# Mutating a nanobody against a bacterial acylphosphatase

The nanobody covered a surface of bacterial acylphosphatase where a helix lies beside β-strands, mixing acidic side chains, hydrophobic residues and accessible backbone. All structures and binding effects described here were computed, not measured.

Target sequence: MQHVHLLVKGRVQGVGFRFSAQQKAKEFNITGWVRNRNDGSVEIEAEGQDEDMTSFIEAIKQGPSPYAKITDVDIDEASTLEGYKAFDIK

Starting nanobody: QVQLVESGGGMVQPGGSLRLSCAASGFTISEYRMSWVRRAPGKGPEWVSTIYRRLNLLNYADSVKGRFTISRDNAKNTLYLQMNSLKPEDTALYYCAAIGYREEEQHWGQGTQVTVSS

Predicted complex (target, then binder):
Amino acid sequence: MQHVHLLVKGRVQGVGFRFSAQQKAKEFNITGWVRNRNDGSVEIEAEGQDEDMTSFIEAIKQGPSPYAKITDVDIDEASTLEGYKAFDIK
Amino acid sequence: QVQLVESGGGMVQPGGSLRLSCAASGFTISEYRMSWVRRAPGKGPEWVSTIYRRLNLLNYADSVKGRFTISRDNAKNTLYLQMNSLKPEDTALYYCAAIGYREEEQHWGQGTQVTVSS
Repeated sequence: MQHVHLLVKGRVQGVGFRFSAQQKAKEFNITGWVRNRNDGSVEIEAEGQDEDMTSFIEAIKQGPSPYAKITDVDIDEASTLEGYKAFDIK
Repeated sequence: QVQLVESGGGMVQPGGSLRLSCAASGFTISEYRMSWVRRAPGKGPEWVSTIYRRLNLLNYADSVKGRFTISRDNAKNTLYLQMNSLKPEDTALYYCAAIGYREEEQHWGQGTQVTVSS
């Protein structure tokens, strides 16, 4: 189990990104949350098994919504788990 | 005592290759996000590459992609940077860094000089 924080940059708000990220999280058994930030980026907290997490991050990088354009994904690996039970849109 | 020591720098001609090493003591590099950062003469720090703690992912700056390869040997507690097809603009002091979550913990080496010139 690992906990990662993602900051997704690009044209990522108002394009169905948060809903699509939630569907990818369910597909890969990832818990956590996703929210829009005031600077136009999308912030994700994710917890899951190592292989599932790699698959989830690759899906995010490819653009889980056809209307999104990802320019960068900042990845930060936490040392402790938060214990998220579902993947929520905030 | 936490310490990172870079080595393997030197003078090389354009088109040449070097392998940098970064030996860690006092901590286990596999527990950290590890990065290479370089500082060219008269410029600020430039991120080069990152290898993550547990994720099977590698990231590179566009300026080095396809030419540089980051790796680590957990048994030797050592980070590497293989640099191929070197250019004069790669001339810099190269640092390795161990970076904790939210950058709240950082350990840096003193750097190793790479000079690419004819």

Numbering is sequential along each chain and follows no antibody scheme. All mutations were in the nanobody. Each variant was built on the running best and compared with it, and mutations were kept only where stated.

## 1. R53N

Arg53 in CDR2 hydrogen-bonded through its backbone to target Glu77 and also bonded to the backbone of target Ala78. The variant came out behind in the prediction. It could not be placed reliably, perhaps because asparagine lacks arginine's reach and charge.

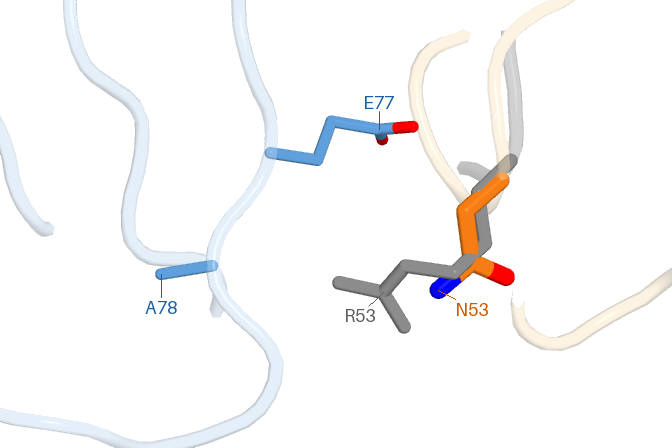
R53N near Glu77 and Ala78, with the old side chain gray, the new one orange and target residues blue. Each close-up shows one of several predicted models, with close polar atoms joined by dashes; some don't hold up in repeat predictions, and the text doesn't count them.

## 2. R33K/L57M

Arg33 in CDR1 bonded to the target's Ile75 backbone and formed a salt bridge with Asp76, while Leu57 in CDR2 lay against target helix residues Thr54, Ile57 and Glu58. The modelled interface improved, making this the running best. Lys33 preserved arginine's contacts, Met57 touched only Ile57, and binder Arg102 gained contact with target Asp76 and a salt bridge to Glu43, though near the like-charged Arg37. That bridge may have helped, but neither mutation was tested alone.

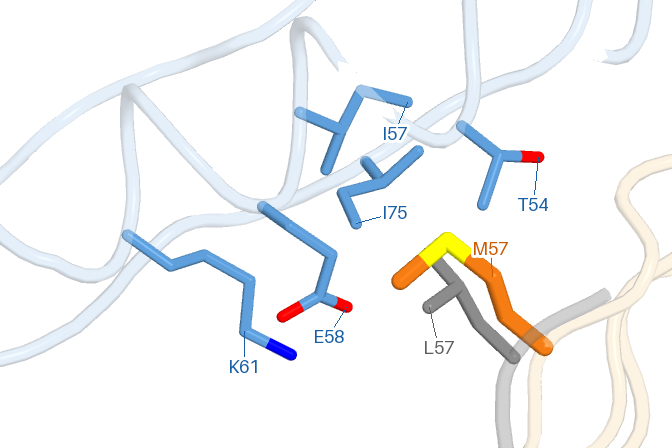
L57M beside target Thr54, Ile57 and Glu58.

## 3. L55W/N59P

In CDR2, Leu55 nestled among target Gln2, Val4, Met53, Ile57 and Glu77, bonding to the last through its backbone, and Asn59 hydrogen-bonded to target Lys61. The pair was predicted to be harmful. No dependable arrangement emerged; tryptophan may have crowded the hydrophobic patch, or proline distorted the backbone.

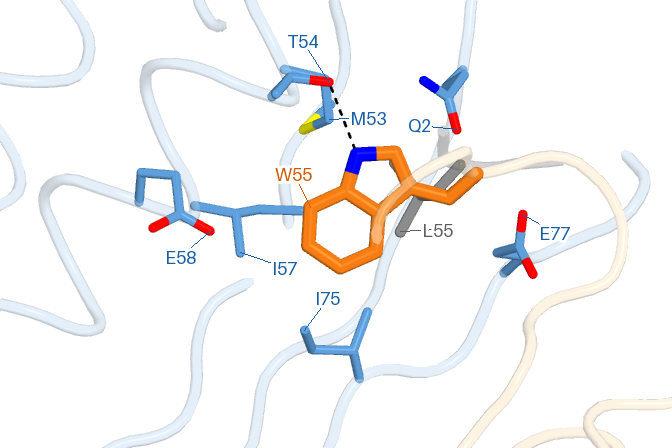
L55W among target Gln2, Met53, Ile57 and Glu77.

## 4. R53Y/R54S

Both arginines made backbone hydrogen bonds to target Glu77, and Arg54 also touched target Gln2 and formed a salt bridge with Asp50. The modelled interface deteriorated sharply. Placement became uncertain, plausibly because positive charge was removed beside acidic residues.

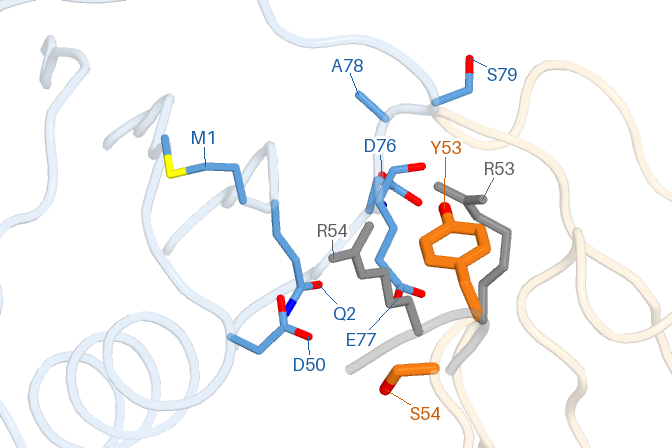
R53Y/R54S overlaid on the earlier pose, near target Gln2, Asp50 and Glu77.

## 5. R53S/R102L

Arg53 contacted target Glu77 and Ala78, while Arg102 in CDR3 rested against target His5 and Asp76 and paired with Glu43. The combination was predicted to be harmless, without gain. Both new residues kept their backbone hydrogen bonds, and Leu102 still touched His5 and Asp76. Those contacts may have sufficed, although the Glu43 bridge disappeared, as did that from binder Arg54 to target Asp50.

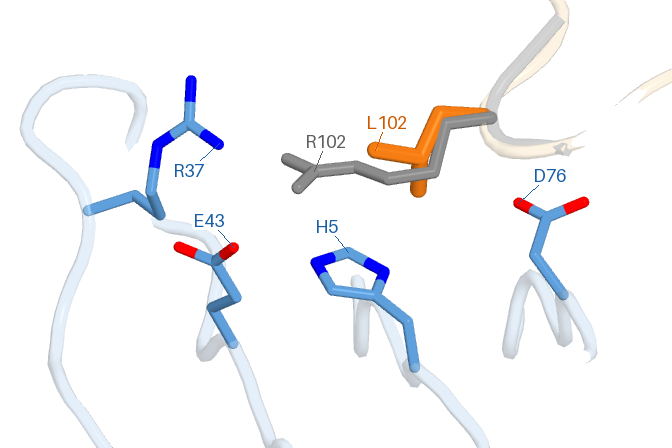
R102L near target His5, Arg37, Glu43 and Asp76.

## 6. R53G

This mutation removed the side chain of Arg53, which lay along target Glu77 and Ala78. The variant came out far behind in the prediction, with no settled position. Glycine's flexibility may have loosened a loop whose backbone bonded to the target.

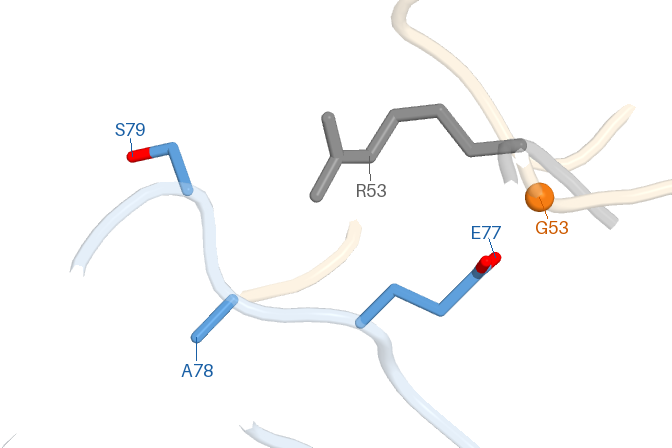
R53G overlaid on the earlier pose, beside target Glu77, Ala78 and Ser79.

## 7. R54Y/N59R

Arg54 paired with target Asp50, and Asn59 bonded to target Lys61. Replacing them was predicted to be very harmful. The new contacts were uncertain, but tyrosine cannot form the salt bridge, and Arg59 may have repelled Lys61.

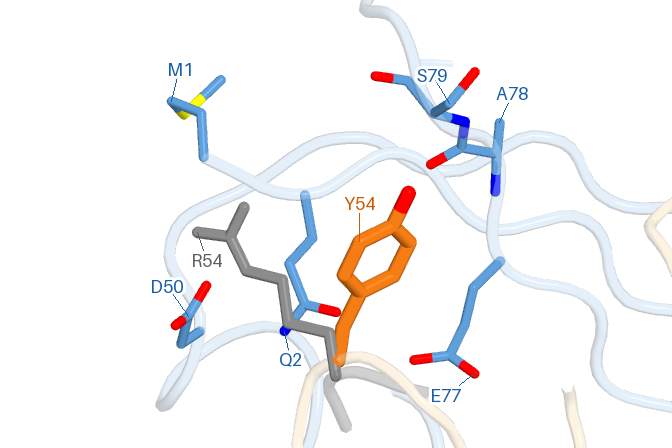
R54Y overlaid on the earlier pose, near target Gln2, Asp50 and Glu77.

## 8. M57L/Q106Y

Met57 touched target Ile57, whereas Gln106 in CDR3 had no lasting contact. The variant came out level in the prediction. Leu57 also touched Ile57 and Tyr106 found no steady partner, suggesting that either leucine or methionine suited the helix.

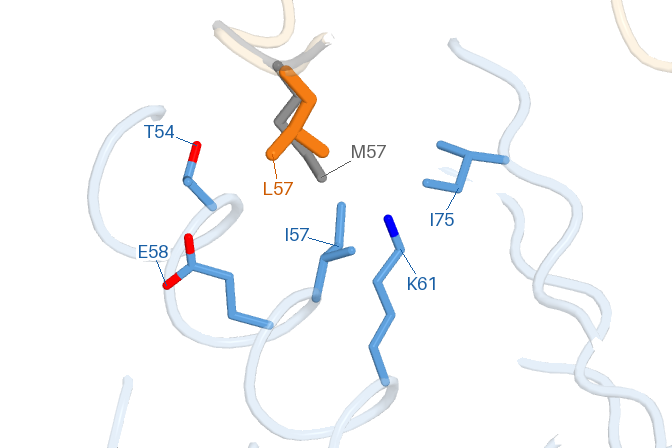
M57L beside target Thr54, Ile57 and Glu58.

## 9. N59R/R102Y

Asn59 bonded to target Lys61, and Arg102 engaged target His5, Glu43 and Asp76. The modelled interface deteriorated greatly, leaving no trustworthy geometry. Repulsion between Arg59 and Lys61 would also fit variant 7, although a rigid ring at binder position 102 could have contributed.

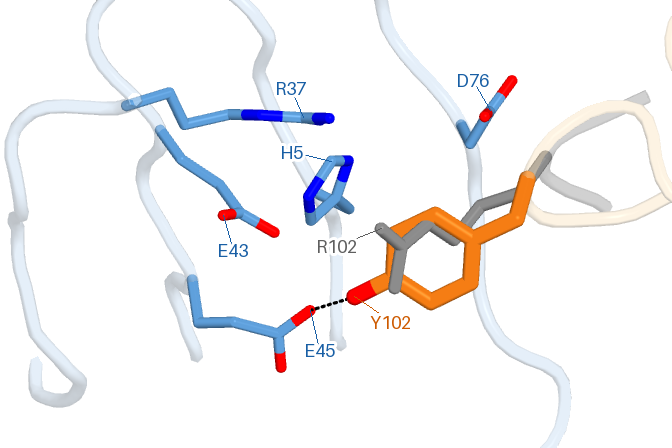
R102Y near target His5, Arg37, Glu43 and Asp76.

## 10. R53Y

Tyrosine replaced Arg53 beside target Glu77 and Ala78, this time alone. The prediction put the variant far behind and could not locate it reliably. An uncharged ring apparently suited this position poorly, which could by itself account for variant 4.

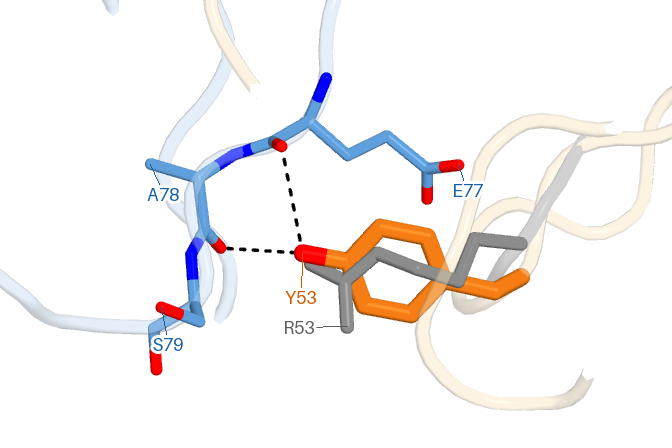
R53Y beside target Glu77, Ala78 and Ser79.

## 11. Y52E/R54F

Tyr52 in CDR2 leaned on target Ile75 and Glu77, and Arg54 paired with target Asp50. Together the mutations were predicted to be strongly harmful. No clear complex emerged, possibly because adding an acid and removing a base opposed the target's local negative charge.

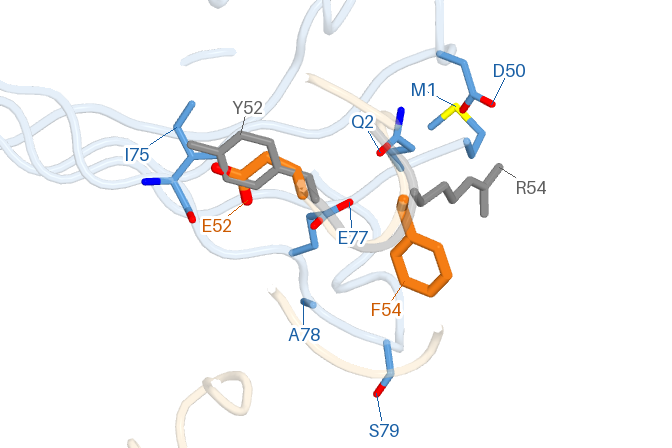
Y52E/R54F overlaid on the earlier pose, near target Asp50, Ile75 and Glu77.

## 12. R53V/Y101N

Arg53 contacted target Glu77 and Ala78, and Tyr101 in CDR3 covered target His5, Asp76, Glu77 and Ala78. This variant fell behind in the prediction, and its contacts were unresolved. Either the short, branched valine or the loss of the broad aromatic surface could have been responsible.

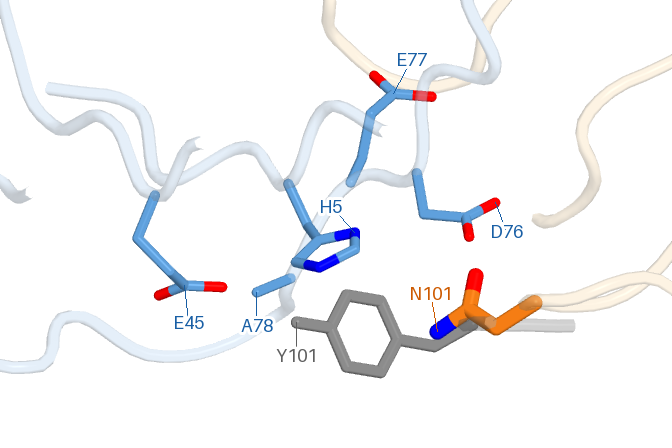
Y101N near target His5, Asp76, Glu77 and Ala78.

## 13. R53N/G100Y

Arg53 lay against target Glu77, while Gly100 in CDR3 only grazed target Asp76. The modelled interface deteriorated severely and had no well-defined arrangement. R53N had already been unfavorable alone, and tyrosine may have added crowding.

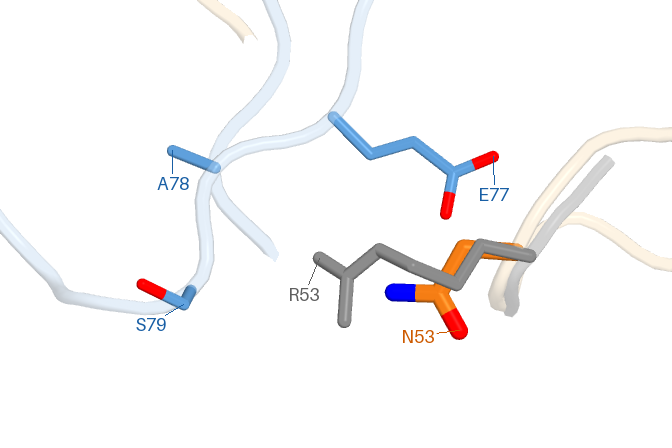
R53N beside target Glu77, Ala78 and Ser79.

## 14. M57D

Met57 made a hydrophobic contact with target Ile57. Aspartate was predicted to be harmful. The nanobody's position was uncertain, but a carboxylate would probably be costly against a nonpolar side chain and near target Glu58.

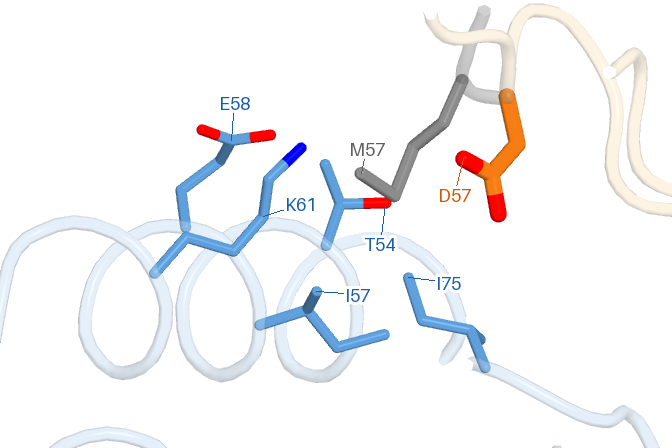
M57D overlaid on the earlier pose, beside target Thr54, Ile57 and Glu58.

## 15. R53K

Arg53 bonded to target Glu77 and to the backbone of target Ala78. The variant came out ahead in the prediction and became the running best. Lys53 retained the Glu77 contacts and hydrogen-bonded to that residue's backbone instead of Ala78's. Lysine kept a long, positive side chain and perhaps fitted the strand better.

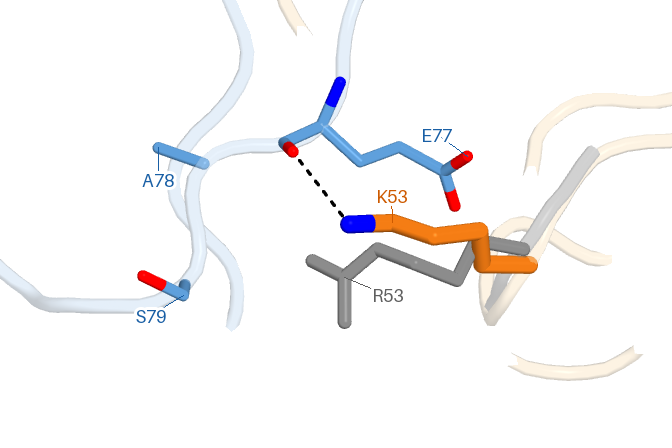
R53K beside target Glu77, Ala78 and Ser79.

## 16. N59D/I99H

Asn59 hydrogen-bonded to target Lys61, and Ile99 in CDR3 had no persistent target contact. The modelled interface improved greatly, and both mutations entered the running best. Asp59 formed a salt bridge with Lys61, while His99 still lacked a steady partner. The charge pairing was a plausible contributor, but an indirect effect of His99 could not be excluded.

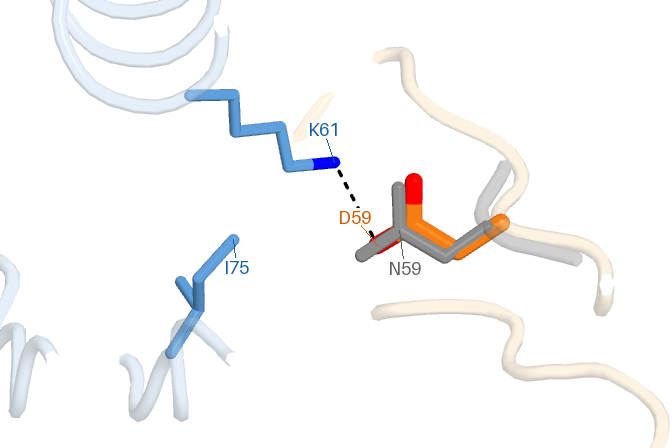
N59D near target Lys61 and Ile75.

## 17. N56K/D59N

Asn56 in CDR2 only brushed target Thr54, and Asp59 paired with target Lys61. The modelled interface held about steady. Lys56 remained peripheral, Asn59 returned to a hydrogen bond, and binder Leu55 lost contact with target Val4. Either Lys56 compensated, or the salt bridge mattered less than variant 16 suggested; the contacts did not settle which.

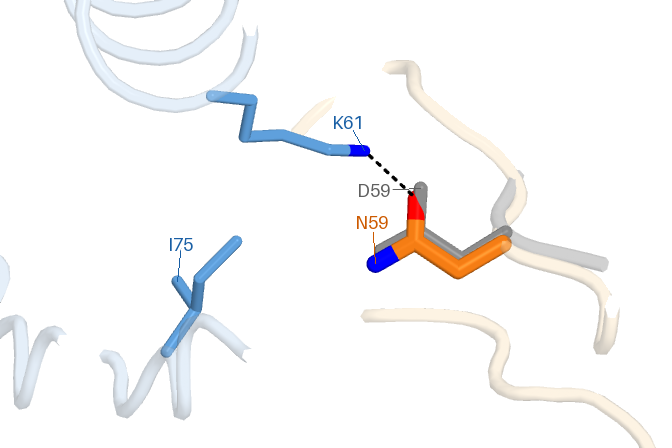
D59N near target Lys61 and Ile75.

## 18. K53S

Lys53 lay along target Glu77 and hydrogen-bonded to it. Serine was predicted to be harmful. It still bonded to Glu77, but binder Arg54 and Leu55 lost contact with target Gln2, and Leu55 also left target Met53. Binder Lys33 gained a salt bridge to target Asp74, while binder Glu103 approached the like-charged target Asp76. The loop may have sat less snugly. Serine's neutral showing in variant 5 had been against arginine, and alongside R102L.

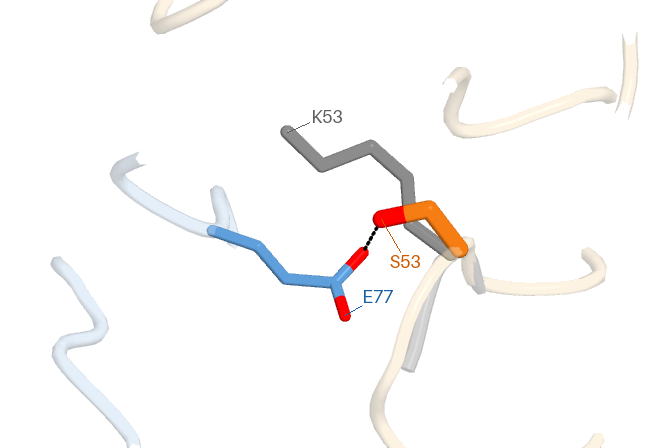
K53S beside target Glu77.

## 19. K53N

Asparagine replaced the same lysine against target Glu77. This variant came out far behind in the prediction. Asn53 kept only its backbone hydrogen bond, and binder Tyr52, Arg54 and Leu55 lost contact with target Glu77, Gln2 and Met53, respectively. Position 53 therefore seemed to help seat its CDR2 neighbors.

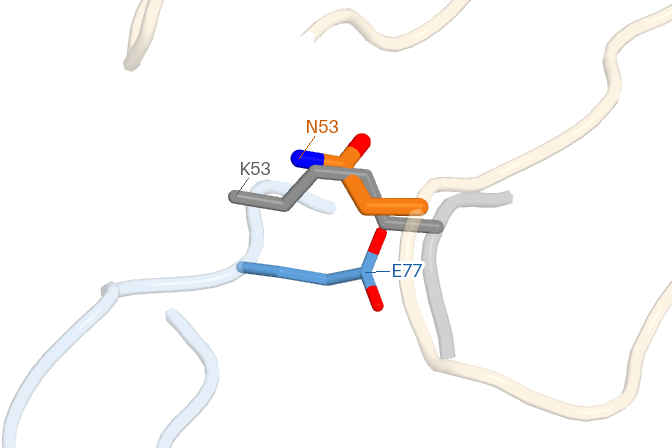
K53N beside target Glu77.

## The best design and what the predictions favor

Variant 16 was the overall best. It carried R33K/R53K/L57M/N59D/I99H, came out far ahead of the start in the prediction, and had a confidently modelled interface.

Final nanobody: QVQLVESGGGMVQPGGSLRLSCAASGFTISEYKMSWVRRAPGKGPEWVSTIYKRLNMLDYADSVKGRFTISRDNAKNTLYLQMNSLKPEDTALYYCAAHGYREEEQHWGQGTQVTVSS

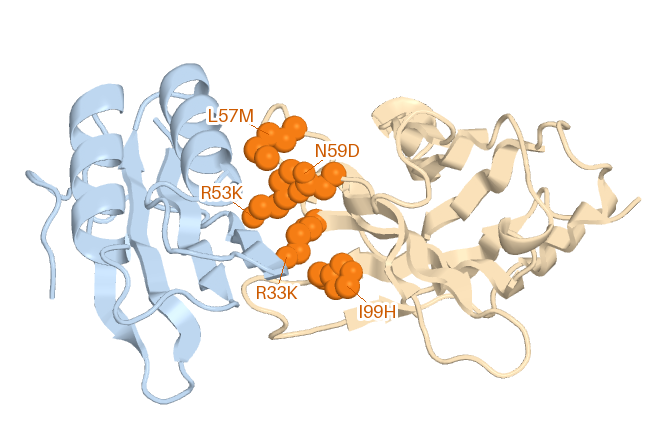
The final complex, with the target pale blue, the nanobody pale orange and side chains that differ from the start as orange spheres.

The predictions favor a binder that hydrogen-bonds along the target strand from Ile75 to Glu77 and meets nearby acids with positive charges. Binder position 53 gave the clearest evidence: a long, basic side chain fared best, with lysine ahead of arginine. Binder Lys33, Arg54 and Arg102 paired with target Asp76, Asp50 and Glu43, respectively, although leucine at 102 was tolerated alongside R53S.

Toward the target helix, the predictions favor leucine at binder position 55, methionine or leucine at 57, and aspartate or asparagine at 59. Binder Tyr52 and Tyr101 supplied aromatic cover for the strand. Single mutations argue against glycine, asparagine, tyrosine or serine in place of the basic residue at 53, and against aspartate at 57. Paired mutations argue less conclusively against an acid at 52, aromatics at 54, 100 or 102, tryptophan at 55, arginine or proline at 59, and loss of the ring at 101.